The surface this antibody Fv covers on its target, an acetyltransferase, combines aromatic and aliphatic side chains from helices and strands with an acidic stretch that runs from a strand into a loop. Every structure and outcome here is computed, and none has been checked by experiment.

The target's sequence is: MTEGTLSRLPRENIELPDGCVLRRRSLVSDDAFIDAVAADVEHLGEWLRWAQHPPTREETEGFRAEQDADWDAGRSFVYVLTPPGRRDRVIGGGAMFPNGEEGVLEIGYWVCSPATGRGLATRAAAALTEEGLGLPGVTAMEIHCDRANVRSAGIPPRIGYRLLRVEPDEPQTAAEAGQSMVWRRDGAGPRPLVQAP

The binder starts as: VH: QVQLVQSGAEVKKPGASVKVSCKASGYTKTDYITHWVRQAPGQGLEWMGRILMSDGHTKYAPRLQDRVTMTRDTSTSTVYMELSSLRSEDTAVYYCASNIGTDYYWGQGTTVTVSS VL: DVVMTQSPLSLPVTLGQPASISCKSSQSYFLFSGYHYRNWFQQRPGQSPRRLIYQISNRSPGVPDRFSGSGSGTDFTLKISRVEAEDVGVYYCLQRAGSLSLFGQGTRLEIK

Here is the predicted structure of the unmutated complex.
Amino acid sequence: MTEGTLSRLPRENIELPDGCVLRRRSLVSDDAFIDAVAADVEHLGEWLRWAQHPPTREETEGFRAEQDADWDAGRSFVYVLTPPGRRDRVIGGGAMFPNGEEGVLEIGYWVCSPATGRGLATRAAAALTEEGLGLPGVTAMEIHCDRANVRSAGIPPRIGYRLLRVEPDEPQTAAEAGQSMVWRRDGAGPRPLVQAP
Amino acid sequence: QVQLVQSGAEVKKPGASVKVSCKASGYTKTDYITHWVRQAPGQGLEWMGRILMSDGHTKYAPRLQDRVTMTRDTSTSTVYMELSSLRSEDTAVYYCASNIGTDYYWGQGTTVTVSS
Amino acid sequence: DVVMTQSPLSLPVTLGQPASISCKSSQSYFLFSGYHYRNWFQQRPGQSPRRLIYQISNRSPGVPDRFSGSGSGTDFTLKISRVEAEDVGVYYCLQRAGSLSLFGQGTRLEIK
């Protein structure tokens, strides 16, 4: 998994139980993305350094082009969240990407402040986890978050991750403690059927 | 005040092993990572791997994974790097480096010479 | 195979003039919460390296403000606004790629 060697790419659209959709970033307009981040920099920028200023159109176009090429090459997969029945509004995002360990994908997720408090981040994280574990060659999923980010740190245990370790890391934002929690969920692997196949 | 102090120069024959130490003088917490980086004569820097002081968790460069081992002793604030099955191309200066507090420290380097 | 490429490899500069060193990754690396770990190190003749810039644009403690870093995507740059005699040495970029770190091949800065 370390250099985009996946034999199958993840789904470009993943419907969540509530009708929200994780959509491949390039399927959603740059304006929708810019509008969502620019309206919410104080909330998003607390934990996401890239979201601490309104993105320019030029920056957004550049990042989208890189993300699109990375997706097609199987290197990383950036999504945005859209509400039910709409793709012209962004209410969050997520991603799956390698972290250098064979067979492991890492995920990240964010939700815009008006959409917080309703379990959307948990559902998005769960959906990305199941999509990643369904890819050939992926044996585990990881979530990394700073220990000071207590809201994000609450999600992994709710969706079956265990805490492996806490690693020192230089803070990306002023809010971070510089102590990255490494959460892991292993794939099931071949399992014998419960005694009655 | 914080200083990374490495063990002295080594001369080894091909096929032997070398173990280099790196002590974090002036710092007793375990909230940091120590990296090992080597530099062959006239060449650039090559990252070898790193170890977490808190639990000893390691990651190694793939080219060296089969031959490098890193360990630590928290009671002495010391990290060890051992490279086995030495070859002449392993001749290099070996550095440890750590992000401690708000700064980034490098050891003085340890020259390892592999010659027959 | 991911490759870090610095340019130029040799940089003769007139004292007091600006200098610019660029580093390019053969592919971008994703870091979800922030910028890729993109660092610059300086190695003066006969010395251990020291970190100048971390996380693209932050100066390490004690580094003069004539040093600055910038970059996005696959590219990042170290600039020295006004080269001084003490700046002679080799400069290395570093990028974290997942759990691994990759150095550029180095740029030798000399006063002409």
């Amino acid at each position: 998994m370390t250099e985009g060697t996946l034999s199958r790419l993840p789904r470009e659209n993943i419907e969540l139980p509530d009708g929200c959709v994780l959509r491949r970033r390039s399927l959603v307009s740059d304006d929708a993305f810019i509008d969502a981040v620019a309206a919410d920099v104080e909330h998003l920028g607390e934990w996401l350094r890239w979201a601490q200023h309104p993105p320019t159109r030029e920056e957004t176009e550049g990042f989208r082009a890189e993300q699109d090429a990375d997706w097609d090459a199987g290197r990383s997969f950036v999504y945005v969240l859209t509400p039910p029945g709409r793709r012209d509004r962004v209410i969050g995002g997520g991603a799956m990407f390698p972290n250098g360990e064979e067979g492991v994908l890492e995920i990240g997720y964010w939700v815009c402040s008006p959409a917080t408090g309703r379990g959307l981040a948990t559902r998005a994280a769960a959906a990305l986890t199941e999509e990643g574990l369904g890819l050939p060659g992926v044996t585990a999923m990881e979530i990394h978050c700073d220990r000071a980010n207590v809201r994000s740190a609450g999600i992994p245990p709710r969706i079956g991750y265990r805490l492996l370790r806490v690693e020192p890391d230089e803070p990306q934002t002023a809010a971070e403690a510089g102590q990255s929690m490494v959460w892991r969920r292993d794939g099931a692997g071949p399992r014998p059927l419960v005694q009655a196949p | 005040q914080v200083q990374l102090v490495q063990s002295g120069a080594e001369v080894k024959k091909p096929g032997a092993s070398v173990k280099v130490s790196c002590k974090a003088s002036g710092y007793t917490k375990t909230d940091y990572i120590t990296h090992w980086v080597r530099q062959a004569p006239g060449q650039g820097l090559e990252w070898m791997g790193r170890i977490l002081m808190s639990d000893g968790h390691t990651k190694y460069a793939p080219r060296l994974q089969d031959r490098v081992t890193m360990t630590r002793d928290t009671s002495t604030s010391t990290v060890y790097m051992e490279l086995s099955s030495l070859r002449s191309e392993d001749t290099a200066v070996y550095y440890c480096a750590s992000n401690i507090g708000t700064d980034y420290y490098w050891g003085q380097g340890t020259t390892v010479t592999v010659s027959s | 195979d991911v490759v870090m490429t610095q340019s130029p490899l040799s940089l003769p500069v007139t004292l007091g003039q600006p200098a610019s060193i660029s580093c390019k990754s053969s592919q971008s690396y994703f870091l979800f919460s922030g910028y890729h770990y993109r660092n610059w190190f300086q190695q003066r003749p006969g010395q251990s390296p020291r970190r100048l810039i971390y996380q693209i644009s932050n100066r390490s403690p004690g580094v003069p403000d004539r040093f600055s870093g910038s970059g996005s995507g696959t590219d990042f740059t170290l600039k020295i606004s006004r080269v001084e005699a003490e700046d002679v040495g080799v400069y290395y970029c570093l990028q974290r790629a997942g759990s691994l770190s990759l150095f550029g091949q180095g740029t030798r800065l000399e006063i002409k």

Numbering is sequential along each chain, not by an antibody scheme. Binder residues are marked heavy or light, and all others belong to the target. Each variant is built on, and compared with, the best design so far, called the baseline.

Does light S99A help or hurt? Neither, by prediction. Light Ser99, in CDR-L3, shares a backbone hydrogen bond with target Asn99, whereas alanine only grazes that residue. Neither the hydroxyl nor that bond seems essential, and the starting design remains the baseline.

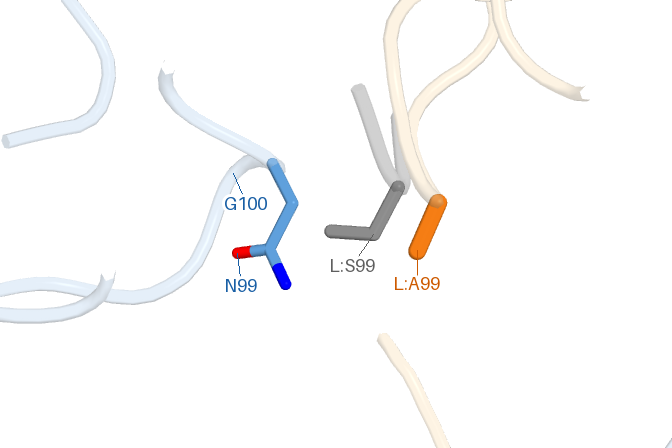
Light S99A beside target Asn99 and Gly100, with the old side chain gray, the new one orange and target residues blue. Dashes in these pictures mark polar contacts in a single prediction; a bond that most other predictions lack is treated as absent in the text.

Up, down or flat: where do light H36G and light Y37R take predicted binding? Up. In CDR-L1, light Tyr37 hydrogen-bonds to target Asp169 and rests against it, while arginine forms a salt bridge there and leans on Gln172. A positive charge plausibly suits this acidic loop. Light position 36 has no lasting contact either way, but the pair alone cannot divide the credit. Both mutations enter the baseline.

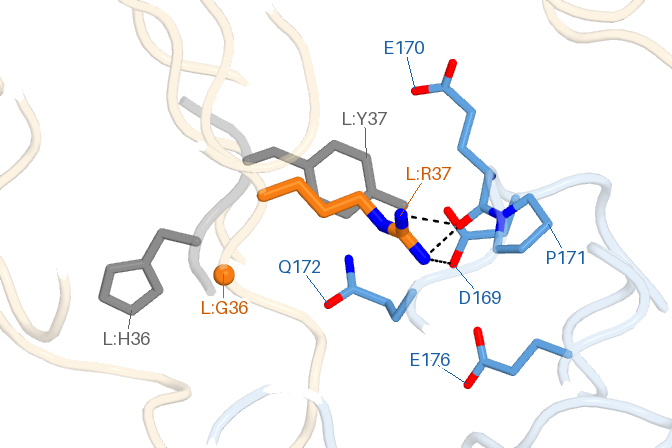
Light H36G and Y37R with target Asp169, Glu170, Pro171, Gln172 and Glu176.

What happens when the binder carries heavy I33L and light Y35P? Binding is predicted to deteriorate. Heavy position 33, in CDR-H1, lies against target Pro168 with either side chain, and light position 35 makes no steady contact before or after. The contacts offer little explanation. Proline may distort CDR-L1, or leucine may fit less well, and both are discarded.

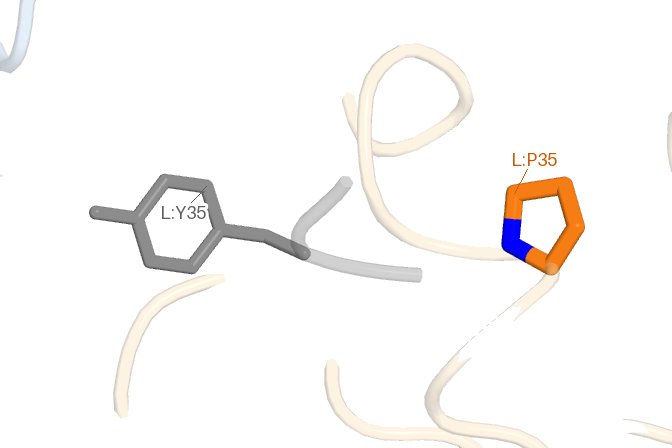
Light Y35P, with the old binder laid onto the new pose and no target residue near enough to draw.

Do heavy R50F and light L100V help or hurt? They hurt predicted binding badly. Heavy Arg50, in CDR-H2, forms a salt bridge with target Glu167, although it also sits near the like charge of Arg165. Phenylalanine engages neither. In CDR-L3, the shorter valine hardly reaches target Gly100, which light Leu100 rests against. The lost bridge is a likely cause, though not an isolated one, and the baseline stands.

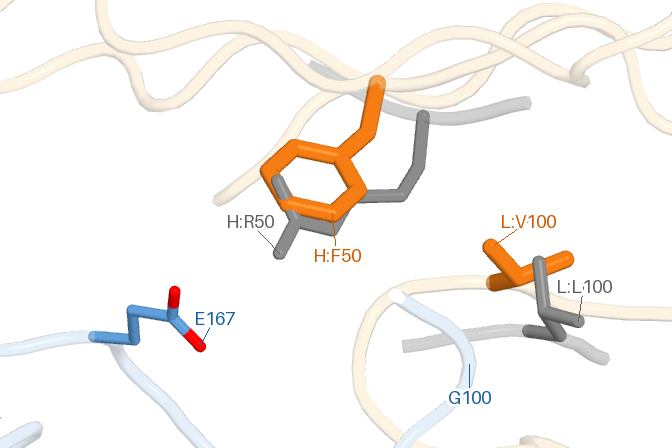
Heavy R50F and light L100V with target Gly100 and Glu167.

Is predicted binding up, down or flat with heavy R50K and heavy H57I? Far down. Lysine keeps the charge but loses the bridge to target Glu167. Nearby in CDR-H2, isoleucine still touches target Arg165 but cannot make histidine's hydrogen bond. Arginine's reach and forked tip may matter beyond its charge, though the second mutation clouds that inference. Neither is kept.

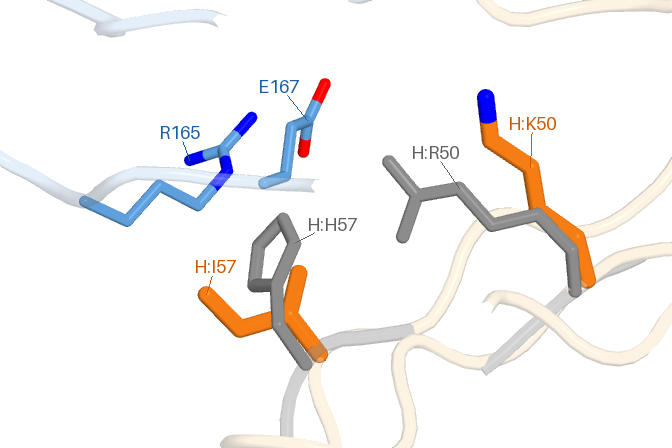
Heavy R50K and H57I with target Arg165 and Glu167.

What becomes of binding with light F30M and light I56E? It is expected to stay level. Light Phe30 has no stable contact in this baseline, and methionine merely brushes target Val78 and Phe97. In CDR-L2, glutamate turns a glancing contact with target Arg49 into a salt bridge. That bridge may only repay the cost of taking water from both charges. The baseline is unchanged.

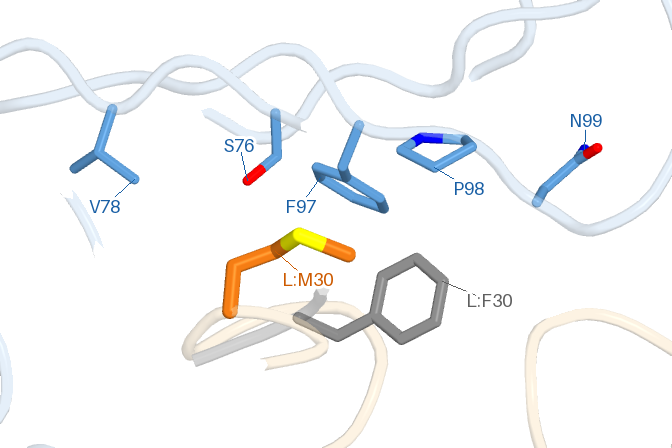
Light F30M with target Ser76, Val78, Phe97, Pro98 and Asn99.

Would light Q55N with light S57Q help or hurt? Neither, in the prediction. At light position 55, in CDR-L2, the shorter amide preserves hydrogen bonds with target Arg49 and Pro171 and adds one to Gln172. Light position 57 skims Arg49 either way. These polar residues seem roughly interchangeable here, and the variant is set aside.

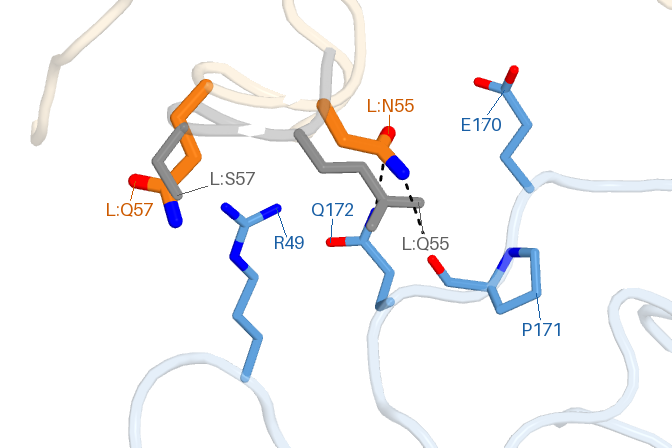
Light Q55N and S57Q with target Arg49, Glu170, Pro171 and Gln172.

Up, down or flat for light G98R? Modelled binding is flat. Glycine, in CDR-L3, scarcely meets target Asn99. Arginine lies against Asn99, Glu106 and His144, forming a salt bridge to the glutamate and a hydrogen bond to the histidine. Perhaps the cost of ordering a long side chain cancels these gains. Glycine stays.

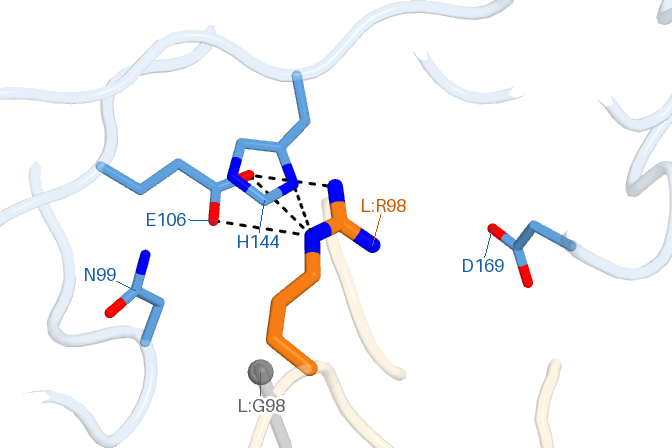
Light G98R with target Asn99, Glu106, His144 and Asp169.

What happens with light L100F? Predicted binding holds about level. Leucine and phenylalanine both sit against target Gly100, so the larger ring apparently finds nothing more to grip. The baseline retains leucine.

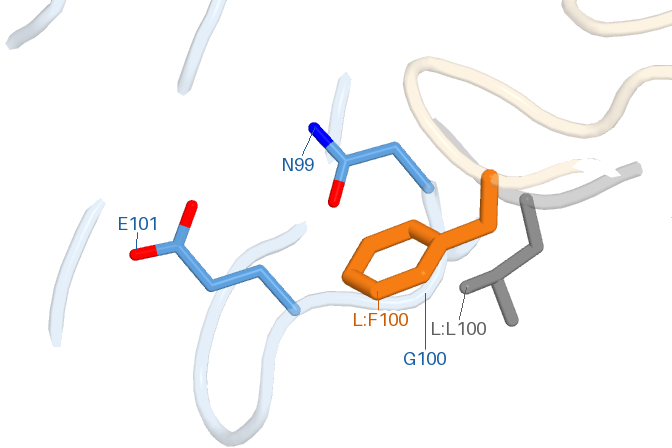
Light L100F with target Asn99, Gly100 and Glu101.

Does heavy D55P help or hurt? It hurts, as computed. Heavy Asp55, in CDR-H2, makes only faint contact with target Arg165, and proline loses even that. Removing a negative charge near arginine may matter, or proline may strain the loop. The mutation is dropped.

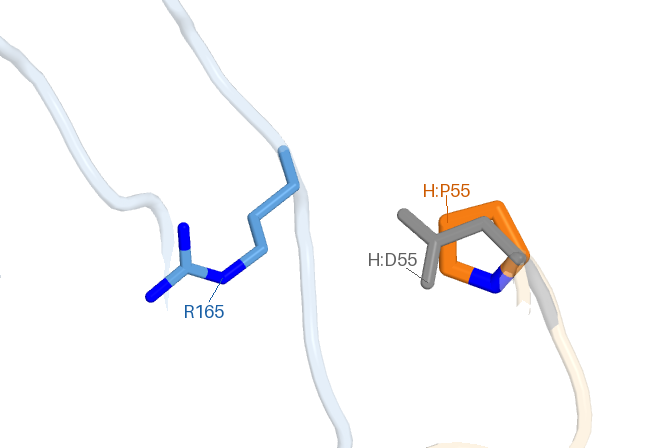
Heavy D55P with target Arg165.

Does the reversal light R37Y send predicted binding up, down or nowhere? Down. The salt bridge to target Asp169 and the contact with Gln172 disappear, and tyrosine finds no steady partner. Because light Gly36 remains, this variant isolates the value of arginine in this setting, which probably comes from pairing with the acidic loop. Arginine stays.

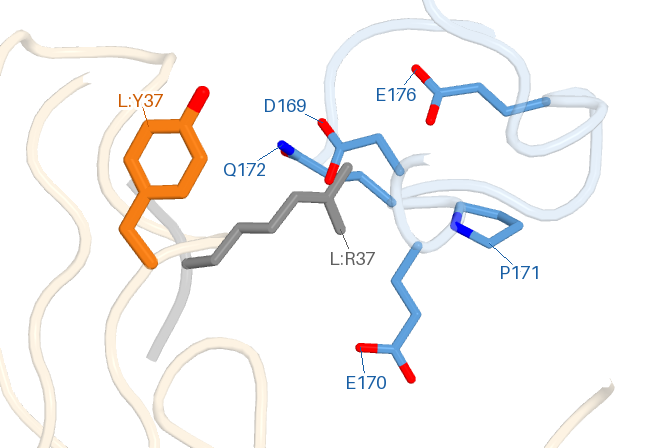
Light R37Y with target Asp169, Glu170, Pro171, Gln172 and Glu176.

What does light L31P do to binding? It is predicted to improve it. Light Leu31, in CDR-L1, only brushes target Glu66 and Gln67. Proline nestles against Trp50 and Val78 and makes a backbone hydrogen bond with Trp50. Next door, light Phe30 gains contact with target Phe33 and Trp50, although light Ser28 loses a hydrogen bond to Asp70. Proline may hold the loop in a shape that suits this hydrophobic patch, and it joins the baseline.

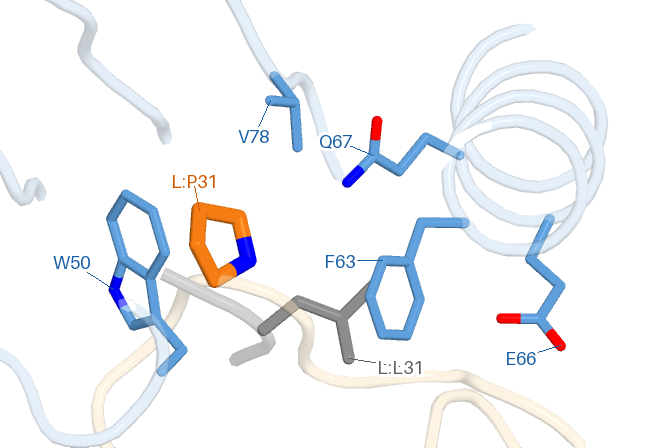
Light L31P with target Trp50, Phe63, Glu66, Gln67 and Val78.

Does light P31A help or hurt? It hurts modelled binding. Alanine touches target Phe97 in place of Trp50 and Val78, and light Phe30 loses its backbone hydrogen bond with Gln67. Since both the larger leucine and the smaller alanine fare worse, proline's ring and rigidity seem to count for more than bulk. Proline is retained.

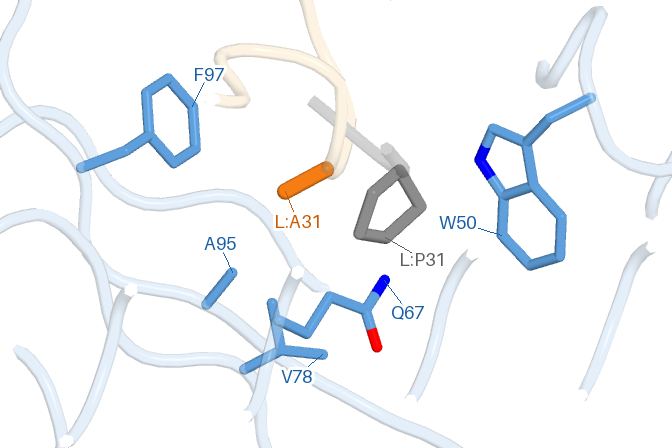
Light P31A with target Trp50, Gln67, Val78, Ala95 and Phe97.

Up, down or flat: how does predicted binding respond to heavy I33F and heavy N99Q? Up. Phenylalanine keeps the contact with target Pro168 and extends it to Glu167. In CDR-H3, glutamine touches and hydrogen-bonds to target Glu170, as asparagine does. Meanwhile, heavy Lys59 trades a salt bridge with Glu101 for a hydrogen bond to the backbone of Gly100. The broad ring may cover the target's strand better, but neither mutation is tested alone. Both are carried forward.

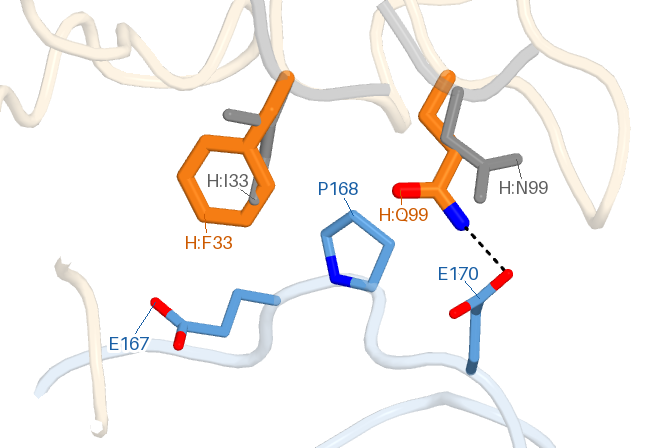
Heavy I33F and N99Q with target Glu167, Pro168 and Glu170.

What happens when the binder carries light S99G? Binding is predicted to deteriorate sharply. Serine and glycine both just graze target Asn99, so direct contact does not explain it. Elsewhere, heavy Lys59 shifts from target Gly100 to Asn99, and light Ser28 leaves Phe63. Since alanine is tolerated here in the starting design, glycine's flexibility may be unsettling CDR-L3. Serine stays.

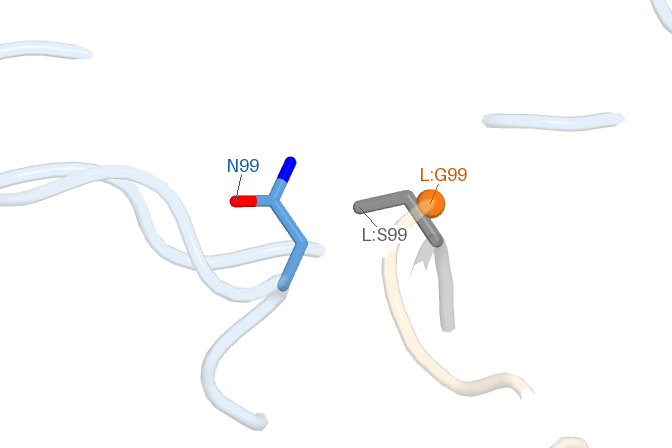
Light S99G with target Asn99.

The best design therefore combines heavy I33F and N99Q with light L31P, H36G and Y37R. It is predicted to bind far better than the start, and its interface is modelled with confidence.

Its sequence is: VH: QVQLVQSGAEVKKPGASVKVSCKASGYTKTDYFTHWVRQAPGQGLEWMGRILMSDGHTKYAPRLQDRVTMTRDTSTSTVYMELSSLRSEDTAVYYCASQIGTDYYWGQGTTVTVSS VL: DVVMTQSPLSLPVTLGQPASISCKSSQSYFPFSGYGRRNWFQQRPGQSPRRLIYQISNRSPGVPDRFSGSGSGTDFTLKISRVEAEDVGVYYCLQRAGSLSLFGQGTRLEIK

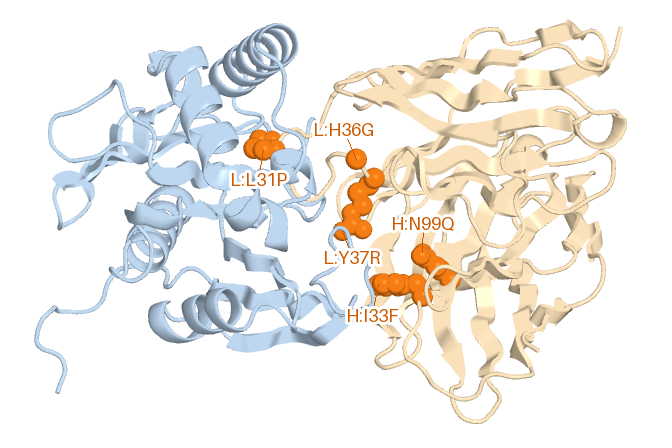
The whole final complex, with the target pale blue, the binder pale orange and side chains that differ from the start as orange spheres.

What, then, does this target want? Along its acidic stretch, the predictions favor arginines: heavy Arg50 facing Glu167, light Arg37 and light Arg96 facing Asp169, and light Arg51 facing Glu170. Of these, only light Arg37 is tested alone. They also favor, as a pair, an aromatic ring at heavy 33 over Pro168 and glutamine at heavy 99 beside Glu170. On the hydrophobic patch around target Trp50, Phe63, Val78 and Phe97, the preferred design places proline at light 31, flanked by phenylalanines at light 30 and 32.

The predictions disfavor glycine at light 99, proline at heavy 55, heavy I33L combined with light Y35P, and both variants that replace heavy Arg50. Variants that add salt bridges from light 56 or 98 bring no computed gain, so a new contact alone is not enough to make a better design.